Client: The target is large ribosomal subunit protein uL18 from Candidatus Daviesbacteria.

Target sequence: MKIRKRIVGTEKSPRLSVFRSSKHIYAQIIDDSQGKTLVSVSDLTISGKKTEKAYAVGKKLAEKAVKKKITEVIFDRGGFLYHGRITELAKGAREGGLKF

Starting minibinder: SEIKRLMKDPKVRREVLRQARKLLRKVGDDMEVMTIRVKDYDLQLFAAKDKKGKTRFVVKLKDSFDENDVYEFDEDDVLNQ

Predicted structure:
């Protein structure tokens, strides 16, 4: 039996959580010790192809996080495979200054 | 779609819209996210302004990975109660 283990972030390495719908992509950085969302971004205000928007979401999330002195995160792709829009978001987040 | 079925339940829909109304007053340039606990479900509500400045909402089961199991609505659905 395979059970996906829950990825848990800390205050020093909060969790970058991604949700992908068929139309949009949403990302948050969560301090699981407090149950608090520290930063959040969606592609609802962004134009372009889905992959381009995913990159932009990742980059914007990282830029906001860095302004709050958050540079190291634990990337949590959830049940989504690591390809397509998920990898573009991760690329943008790394280029925006997040380490994971 | 489980979230679409849940939104047909008047108790669930009423609570989601009530919380969406609260977020409508908060949302600015940043996306807002909250958890809604109703009946035996944990839901996650996202709110953000679109390119025209209209607030858009998405609600889903909190731990769902199903990209098609979302319910989308906007501020008109909230304000027209």

Consultant: The structures and the effect of every replacement are computed predictions rather than measurements.

Client: The first round is Arg56Gln. The binder's Arg56, on its third strand, rests against target Leu44. Is this an upgrade?

Consultant: No, more of a predicted sidegrade. Glutamine still reaches Leu44, so that contact probably needs no charge. The starting design remains our reference, the best so far.

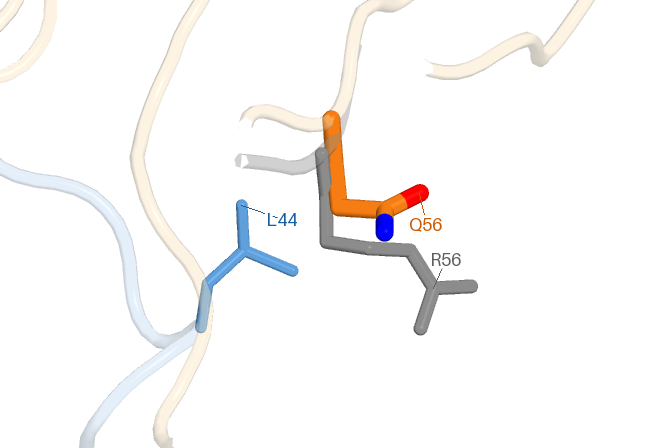
Arg56Gln beside target Leu44, with the old side chain gray, the new one orange and the target blue. Only one of the repeated predictions is pictured each time, with dashes for its possible hydrogen bonds; the description keeps to bonds found in a majority of the models.

Client: Binder loop residue Glu67 forms salt bridges with target Arg20 and Arg85, touches Ser21 and pairs backbones with Ser22. Does Glu67Leu sacrifice binding strength?

Consultant: Yes, predicted strength is sacrificed. No reliable pose emerges, so the cause is uncertain, though in this design leucine may gain nothing to offset the lost salt bridges.

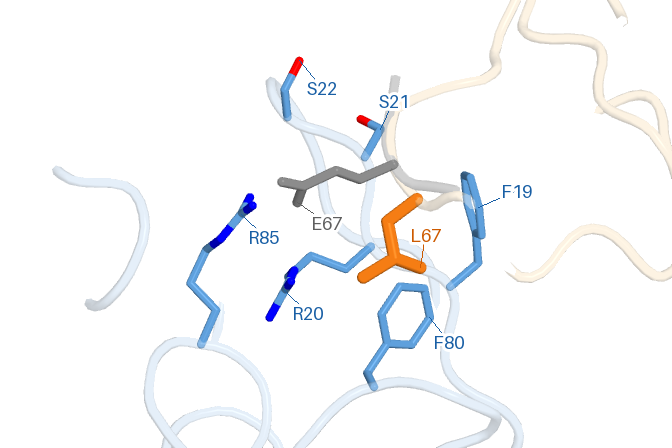
Glu67Leu laid onto the reference pose, near target Arg20, Ser22 and Arg85.

Client: Binder Val70 lies in a loop against target Phe19. If we swap in Val70Ile, does the binder hold on any differently?

Consultant: Not really; the modelled hold is as before. Isoleucine keeps the Phe19 contact, while the links to target Ser22 and Lys23 disappear at little apparent cost.

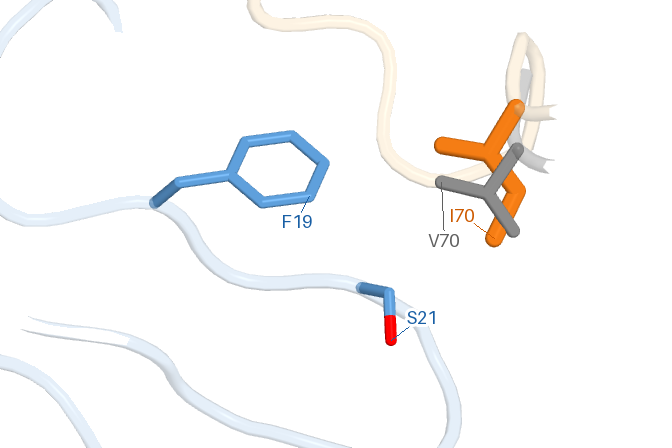
Val70Ile beside target Phe19 and Ser21.

Client: Characterise the effect of Phe46Ile with Glu67Asn. Binder Phe46, on the second strand, meets target Tyr26, and Glu67 holds the two target arginines.

Consultant: Neutral: predicted binding is unaltered. Ile46 meets target Phe19. Asn67 hydrogen-bonds to the backbone of target Val18 and Arg20 and touches Phe19 and Phe80, while binder Phe65 moves to target Arg4. These contacts may compensate for the salt bridges.

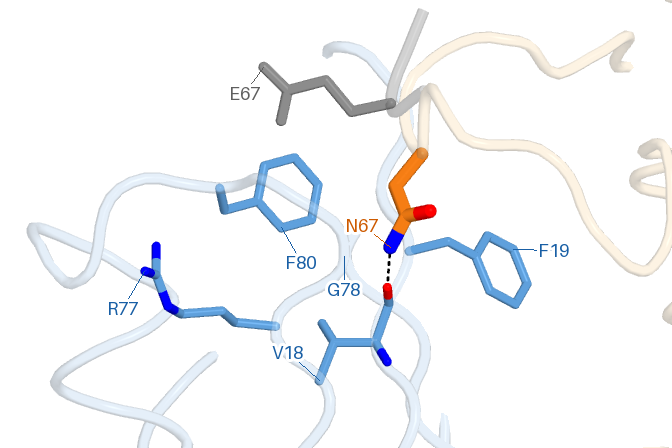
Glu67Asn near target Val18, Phe19 and Phe80, with the old binder laid onto the new pose.

Client: Binder loop residue Met31 nestles against target Tyr26, Ser40, Val41 and Ser42, with a backbone hydrogen bond to Ser40. If the binder carried Met31Gln and Glu67Phe, would binding get stronger?

Consultant: No, it is expected to weaken sharply, with no dependable pose. Disturbing the methionine's packing and the glutamate's salt bridges together may be too much, but neither replacement can be singled out.

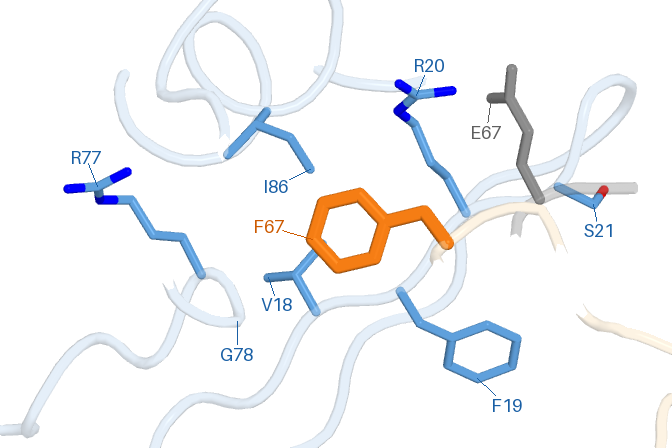
Glu67Phe among target Val18, Phe19, Arg20 and Ile86.

Client: Say whether Lys49Met with Arg56Lys hurts or helps. Binder Lys49 only grazes target Leu44 and Thr45, and Arg56 leans on that leucine.

Consultant: Neither, by prediction. Both new side chains merely brush this patch. Binder Val58 and Asp50 pick up Leu44 and Thr45 respectively, while binder Lys51 lets go, which suggests an even trade.

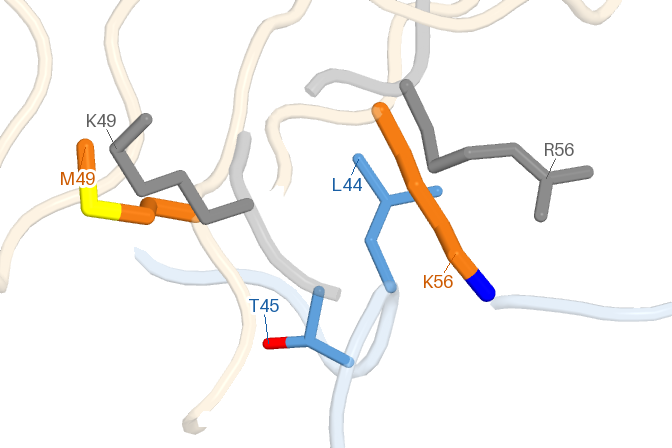
Arg56Lys and Lys49Met beside target Leu44 and Thr45.

Client: In the reference, that loop residue Lys51 touches target Thr45 and hydrogen-bonds to Ser47. Is Lys51Arg an upgrade?

Consultant: No, it is computed to be a sidegrade. Arginine lies against both residues without the hydrogen bond, so that bond probably contributes little.

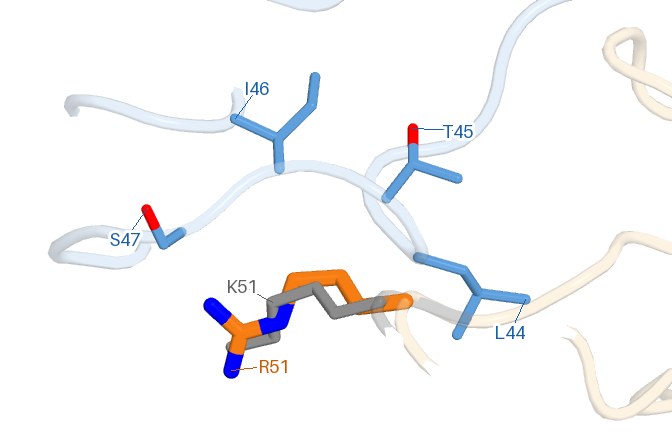
Lys51Arg along target Leu44 through Ser47.

Client: Does Phe46Trp, enlarging the binder ring that meets target Tyr26, sacrifice binding strength?

Consultant: Yes, predicted strength drops. Tryptophan reaches target Tyr26, Ala27, Gln28 and Ser40, but binder Met31 loses Tyr26 and the salt bridge to target Lys23 goes. The larger ring may crowd its neighbours despite touching more of the target.

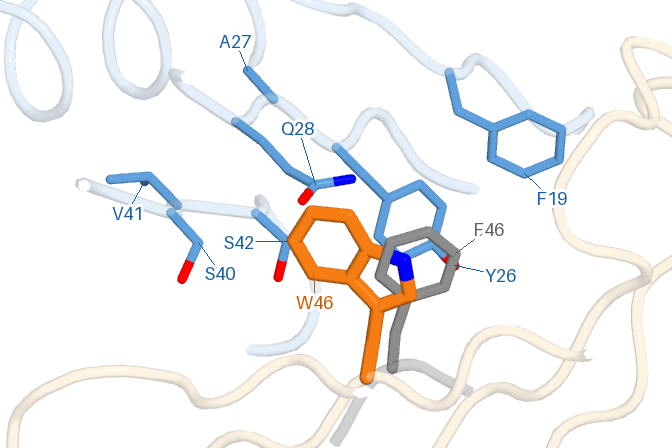
Phe46Trp against target Tyr26, Ala27, Gln28 and Ser40.

Client: Binder Phe65 covers the target loop of Gly78, Gly79 and Phe80, and binder Arg56 meets target Leu44. If we swap in Arg56Gly and Phe65His, does the hold change?

Consultant: Yes, the binder is predicted to lose much of its hold, and no trustworthy pose remains. Glycine could loosen the third strand, or histidine could suit the target loop poorly; this round cannot separate them.

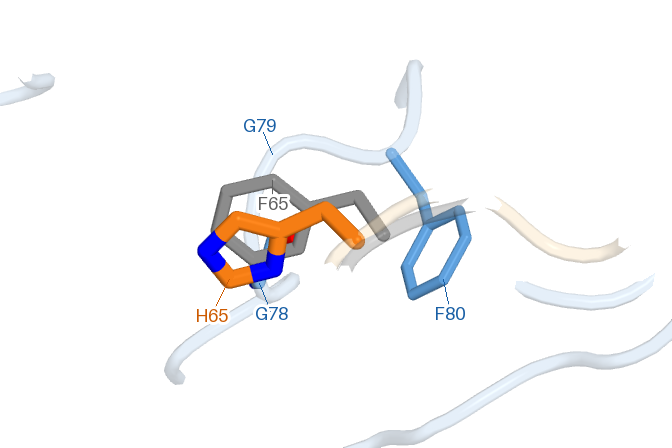
Phe65His beside target Gly78, Gly79 and Phe80.

Client: Characterise Thr35Asn with Phe65Asn. Binder Thr35, on the first strand, has no lasting target contact, while Phe65 covers that same glycine loop.

Consultant: Favourable: predicted binding improves, and this becomes the reference. Asn65 hydrogen-bonds to the backbone of target Gly78 and still touches Phe80. Binder Glu67 now lies against target Arg20 but loses Arg85. Glycines leave backbone accessible to a small amide, which may explain the gain, but Asn35 cannot be excluded despite making no steady contact.

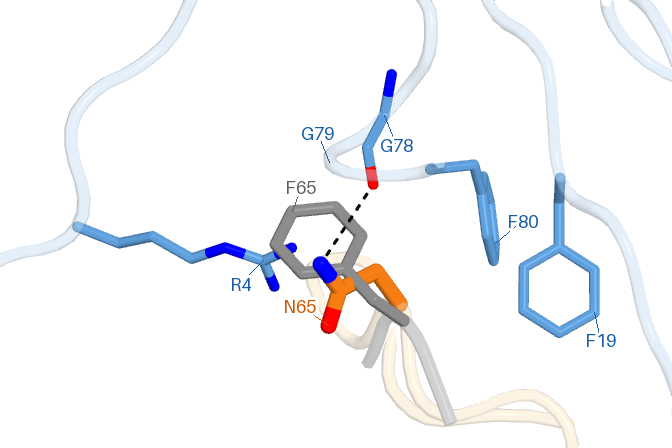
Phe65Asn near target Gly78, Gly79 and Phe80.

Client: Binder Gln44 skims target Gln28, and binder Phe46 still meets target Tyr26. With Gln44Asp and Phe46Tyr, would binding get stronger?

Consultant: No, it is predicted to weaken instead. Tyr46 touches target Phe19 and Tyr26, while Asp44 finds no steady partner. A shorter, charged side chain at 44 may be the problem, though it is not tested alone.

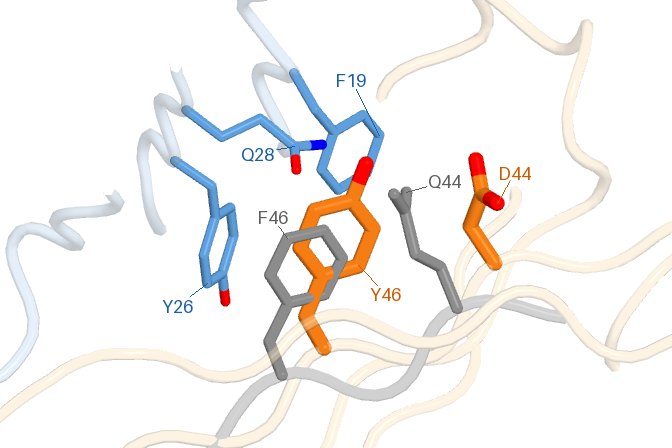
Phe46Tyr and Gln44Asp near target Phe19, Tyr26 and Gln28.

Client: Say whether Leu17Met with Leu61Phe hurts or helps. These leucines, in the binder's second helix and third strand, make no consistent target contact.

Consultant: Neither, in the predictions. Met17 stays out of the interface, and Phe61 reaches target Met1, a chain-end contact that probably adds little.

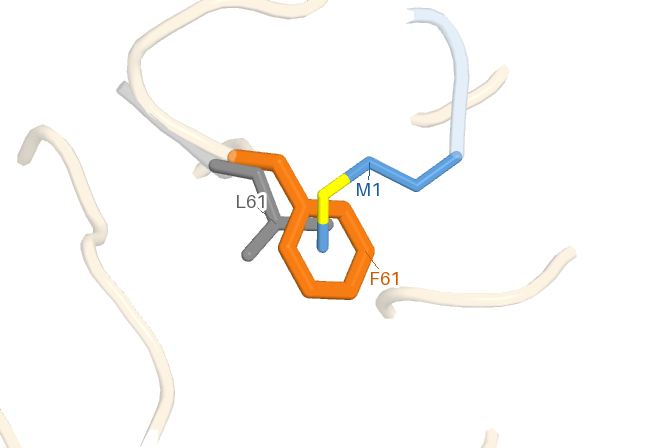
Leu61Phe beside target Met1.

Client: Is Phe46His with Lys49Phe an upgrade? It replaces the binder's ring on target Tyr26 and its light touch on target Leu44 and Thr45.

Consultant: No, a large predicted downgrade, without a credible pose. Histidine may be too polar for the target's aromatic patch, although Phe49 could also be responsible.

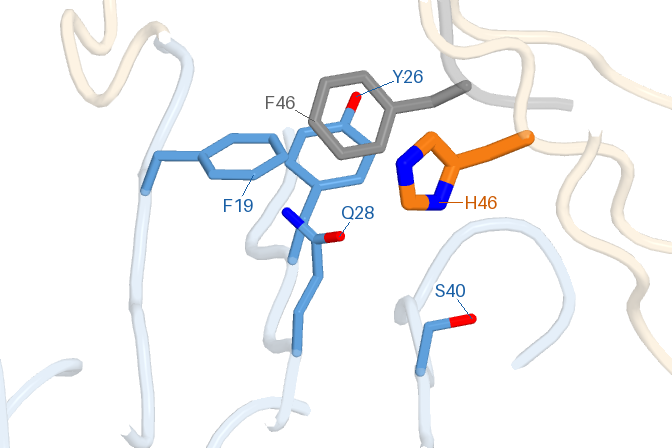
Phe46His near target Phe19, Tyr26, Gln28 and Ser40.

Client: Binder Met31 lies along target Ser40 to Ser42, with binder Phe46 on target Tyr26. If we swap in Met31Gln and Phe46Tyr, is the hold any different?

Consultant: Not really; the expected hold is the same. Gln31 hydrogen-bonds to both serines, and Tyr46 keeps Tyr26 while bonding to target Gln28. Polar contacts apparently can serve here. Both replacements appeared in weaker pairs earlier, which casts some suspicion on their partners.

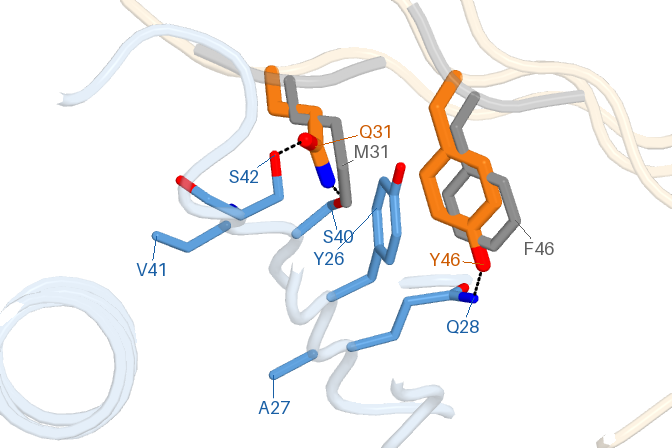
Met31Gln and Phe46Tyr against target Tyr26, Gln28, Ser40 and Ser42.

Client: Characterise Lys51Ile with Asp63Met, both in binder loops. Lys51 hydrogen-bonds to target Ser47, and Asp63 hardly reaches target Arg6.

Consultant: Neutral: computed binding is unaltered. Ile51 settles on target Thr45, and Met63 has no regular partner. Neither charge seems essential in this reference.

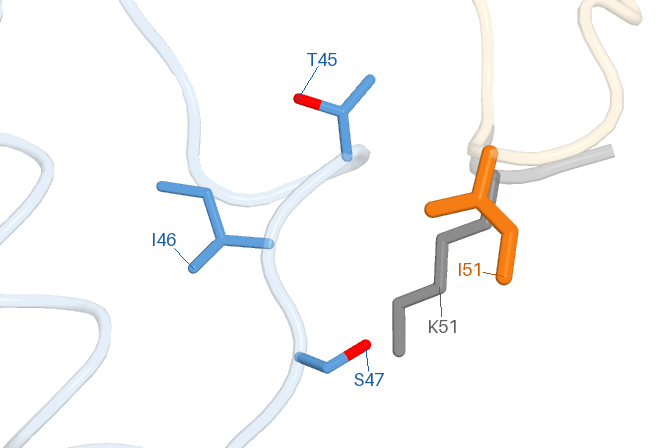
Lys51Ile beside target Thr45, Ile46 and Ser47.

Client: Glu72, on the binder's fourth strand, forms a salt bridge with target Lys23. If the binder carried Glu72Val, would binding get stronger?

Consultant: No, predicted binding stays about the same. Valine makes no steady contact, so the bridge appears dispensable, as charge pairs often are when water competes for them.

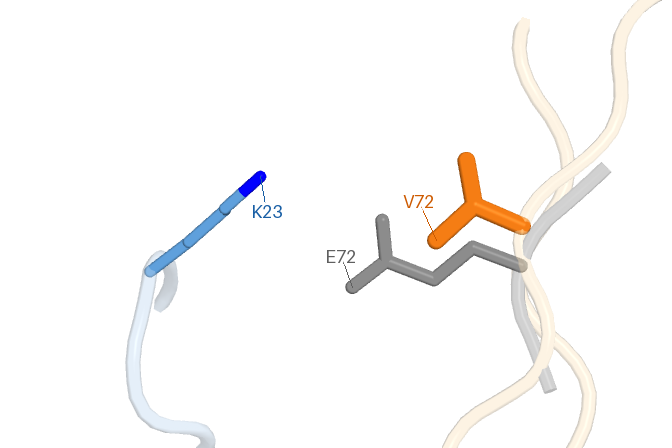
Glu72Val near target Lys23.

Client: Val33, on the binder's first strand, presses against target Gln28. Say whether Val33Ala hurts or helps.

Consultant: It hurts predicted binding. Alanine scarcely reaches Gln28, so the lost packing probably matters. Valine's branched side chain also tends to support a strand better.

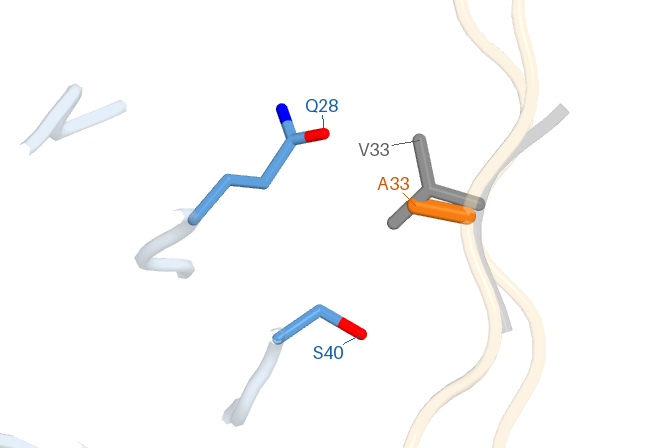
Val33Ala beside target Gln28 and Ser40.

Client: Binder Glu67 now has a salt bridge with target Arg20, touches Ser21 and pairs backbones with Ser22. Is Glu67Leu an upgrade on this reference?

Consultant: Yes, a large predicted upgrade, and it becomes the reference. The pose shifts: Leu67 pairs backbones with target Arg20 and tucks against Arg20, Phe80 and Ile86, a largely nonpolar setting suited to leucine. Binder Asn35 now bonds to the backbone of target Gly35, and binder Gln44 to target Gln28. Binder Val33 moves to target Thr37, and binder Phe46 leaves target Tyr26.

The same replacement hurt in the second round, and the backgrounds differ only by Thr35Asn and Phe65Asn. Perhaps removing the ring at 65 opens room by Phe80, or Asn35 steadies the shifted pose.

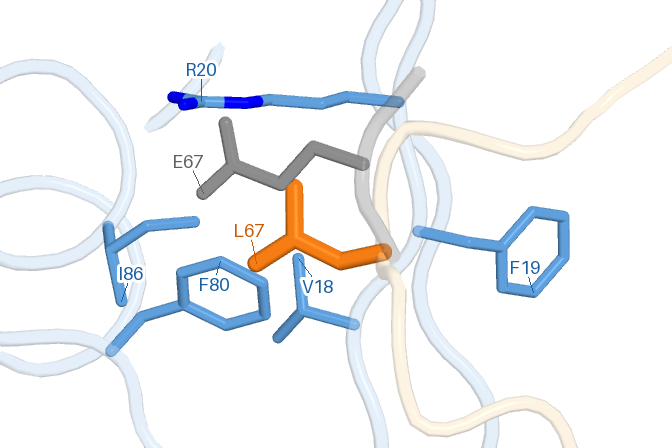
Glu67Leu near target Arg20, Phe80 and Ile86, with the old binder laid onto the new pose.

Client: Does Lys49Ile with Leu67Arg sacrifice binding strength? Binder Lys49 grazes target Leu44 and Thr45, while binder Leu67 sits against target Arg20, Phe80 and Ile86.

Consultant: Yes, a great deal of predicted strength is lost. The pose shifts, Arg67 lies near target Arg20 and Arg85, and binder Asn35 and Gln44 lose their hydrogen bonds. Ile49 only brushes Thr45. Repulsion between positive charges and lost leucine packing are the likeliest causes, though the replacements are not separated.

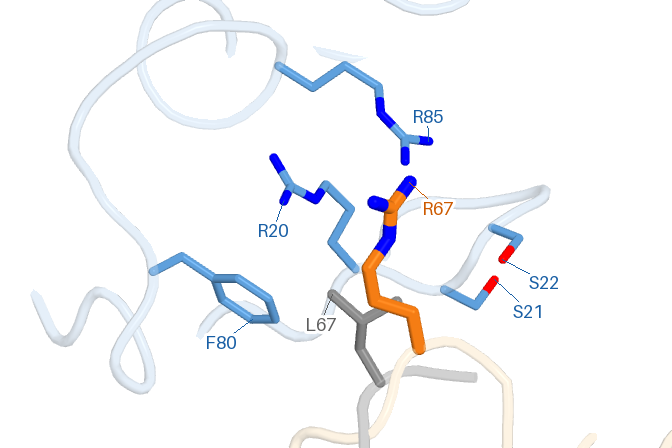
Leu67Arg near target Arg20, Ser22 and Arg85, with the old binder laid onto the new pose.

Client: Which design comes out best overall?

Consultant: The one carrying Thr35Asn, Phe65Asn and Glu67Leu. It is predicted to bind far better than the start, with a confidently modelled interface.

Final sequence: SEIKRLMKDPKVRREVLRQARKLLRKVGDDMEVMNIRVKDYDLQLFAAKDKKGKTRFVVKLKDSNDLNDVYEFDEDDVLNQ

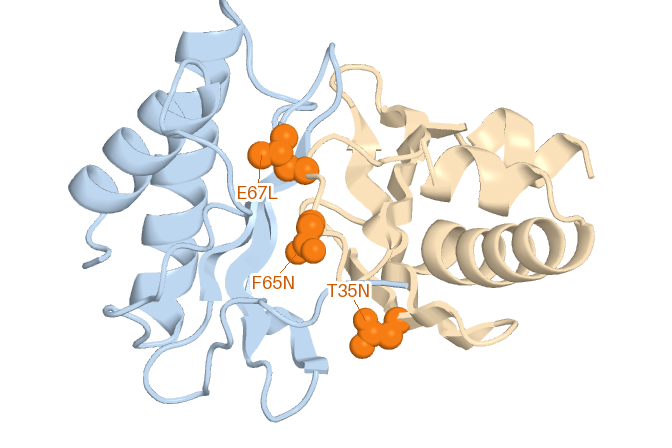
The final complex, with the target pale blue, the binder pale orange and the side chains that differ from the start as orange spheres.

Client: What does this target want from a binder?

Consultant: The predictions favour leucine at binder position 67, against target Phe80 and Ile86 and backbone-paired with Arg20, but that benefit appears only with the asparagines at 35 and 65 in place.

They also favour moderate nonpolar bulk across the target's strands. Binder Phe46, Val58 and Val70 gather around target Phe19, binder Val33 meets target Thr37, and binder Met31 covers target Tyr26 and Ser40 to Ser42. The amides of binder Asn35 and Gln44 add hydrogen bonds alongside. Binder positions 51, 56, 63 and 72 each tolerate losing their charge, at least before the pose shifts.

The predictions argue against tryptophan at 46 and alanine at 33. On evidence from paired replacements only, they also discourage arginine or phenylalanine at 67, aspartate at 44, histidine at 46 or 65, phenylalanine at 49 and glycine at 56.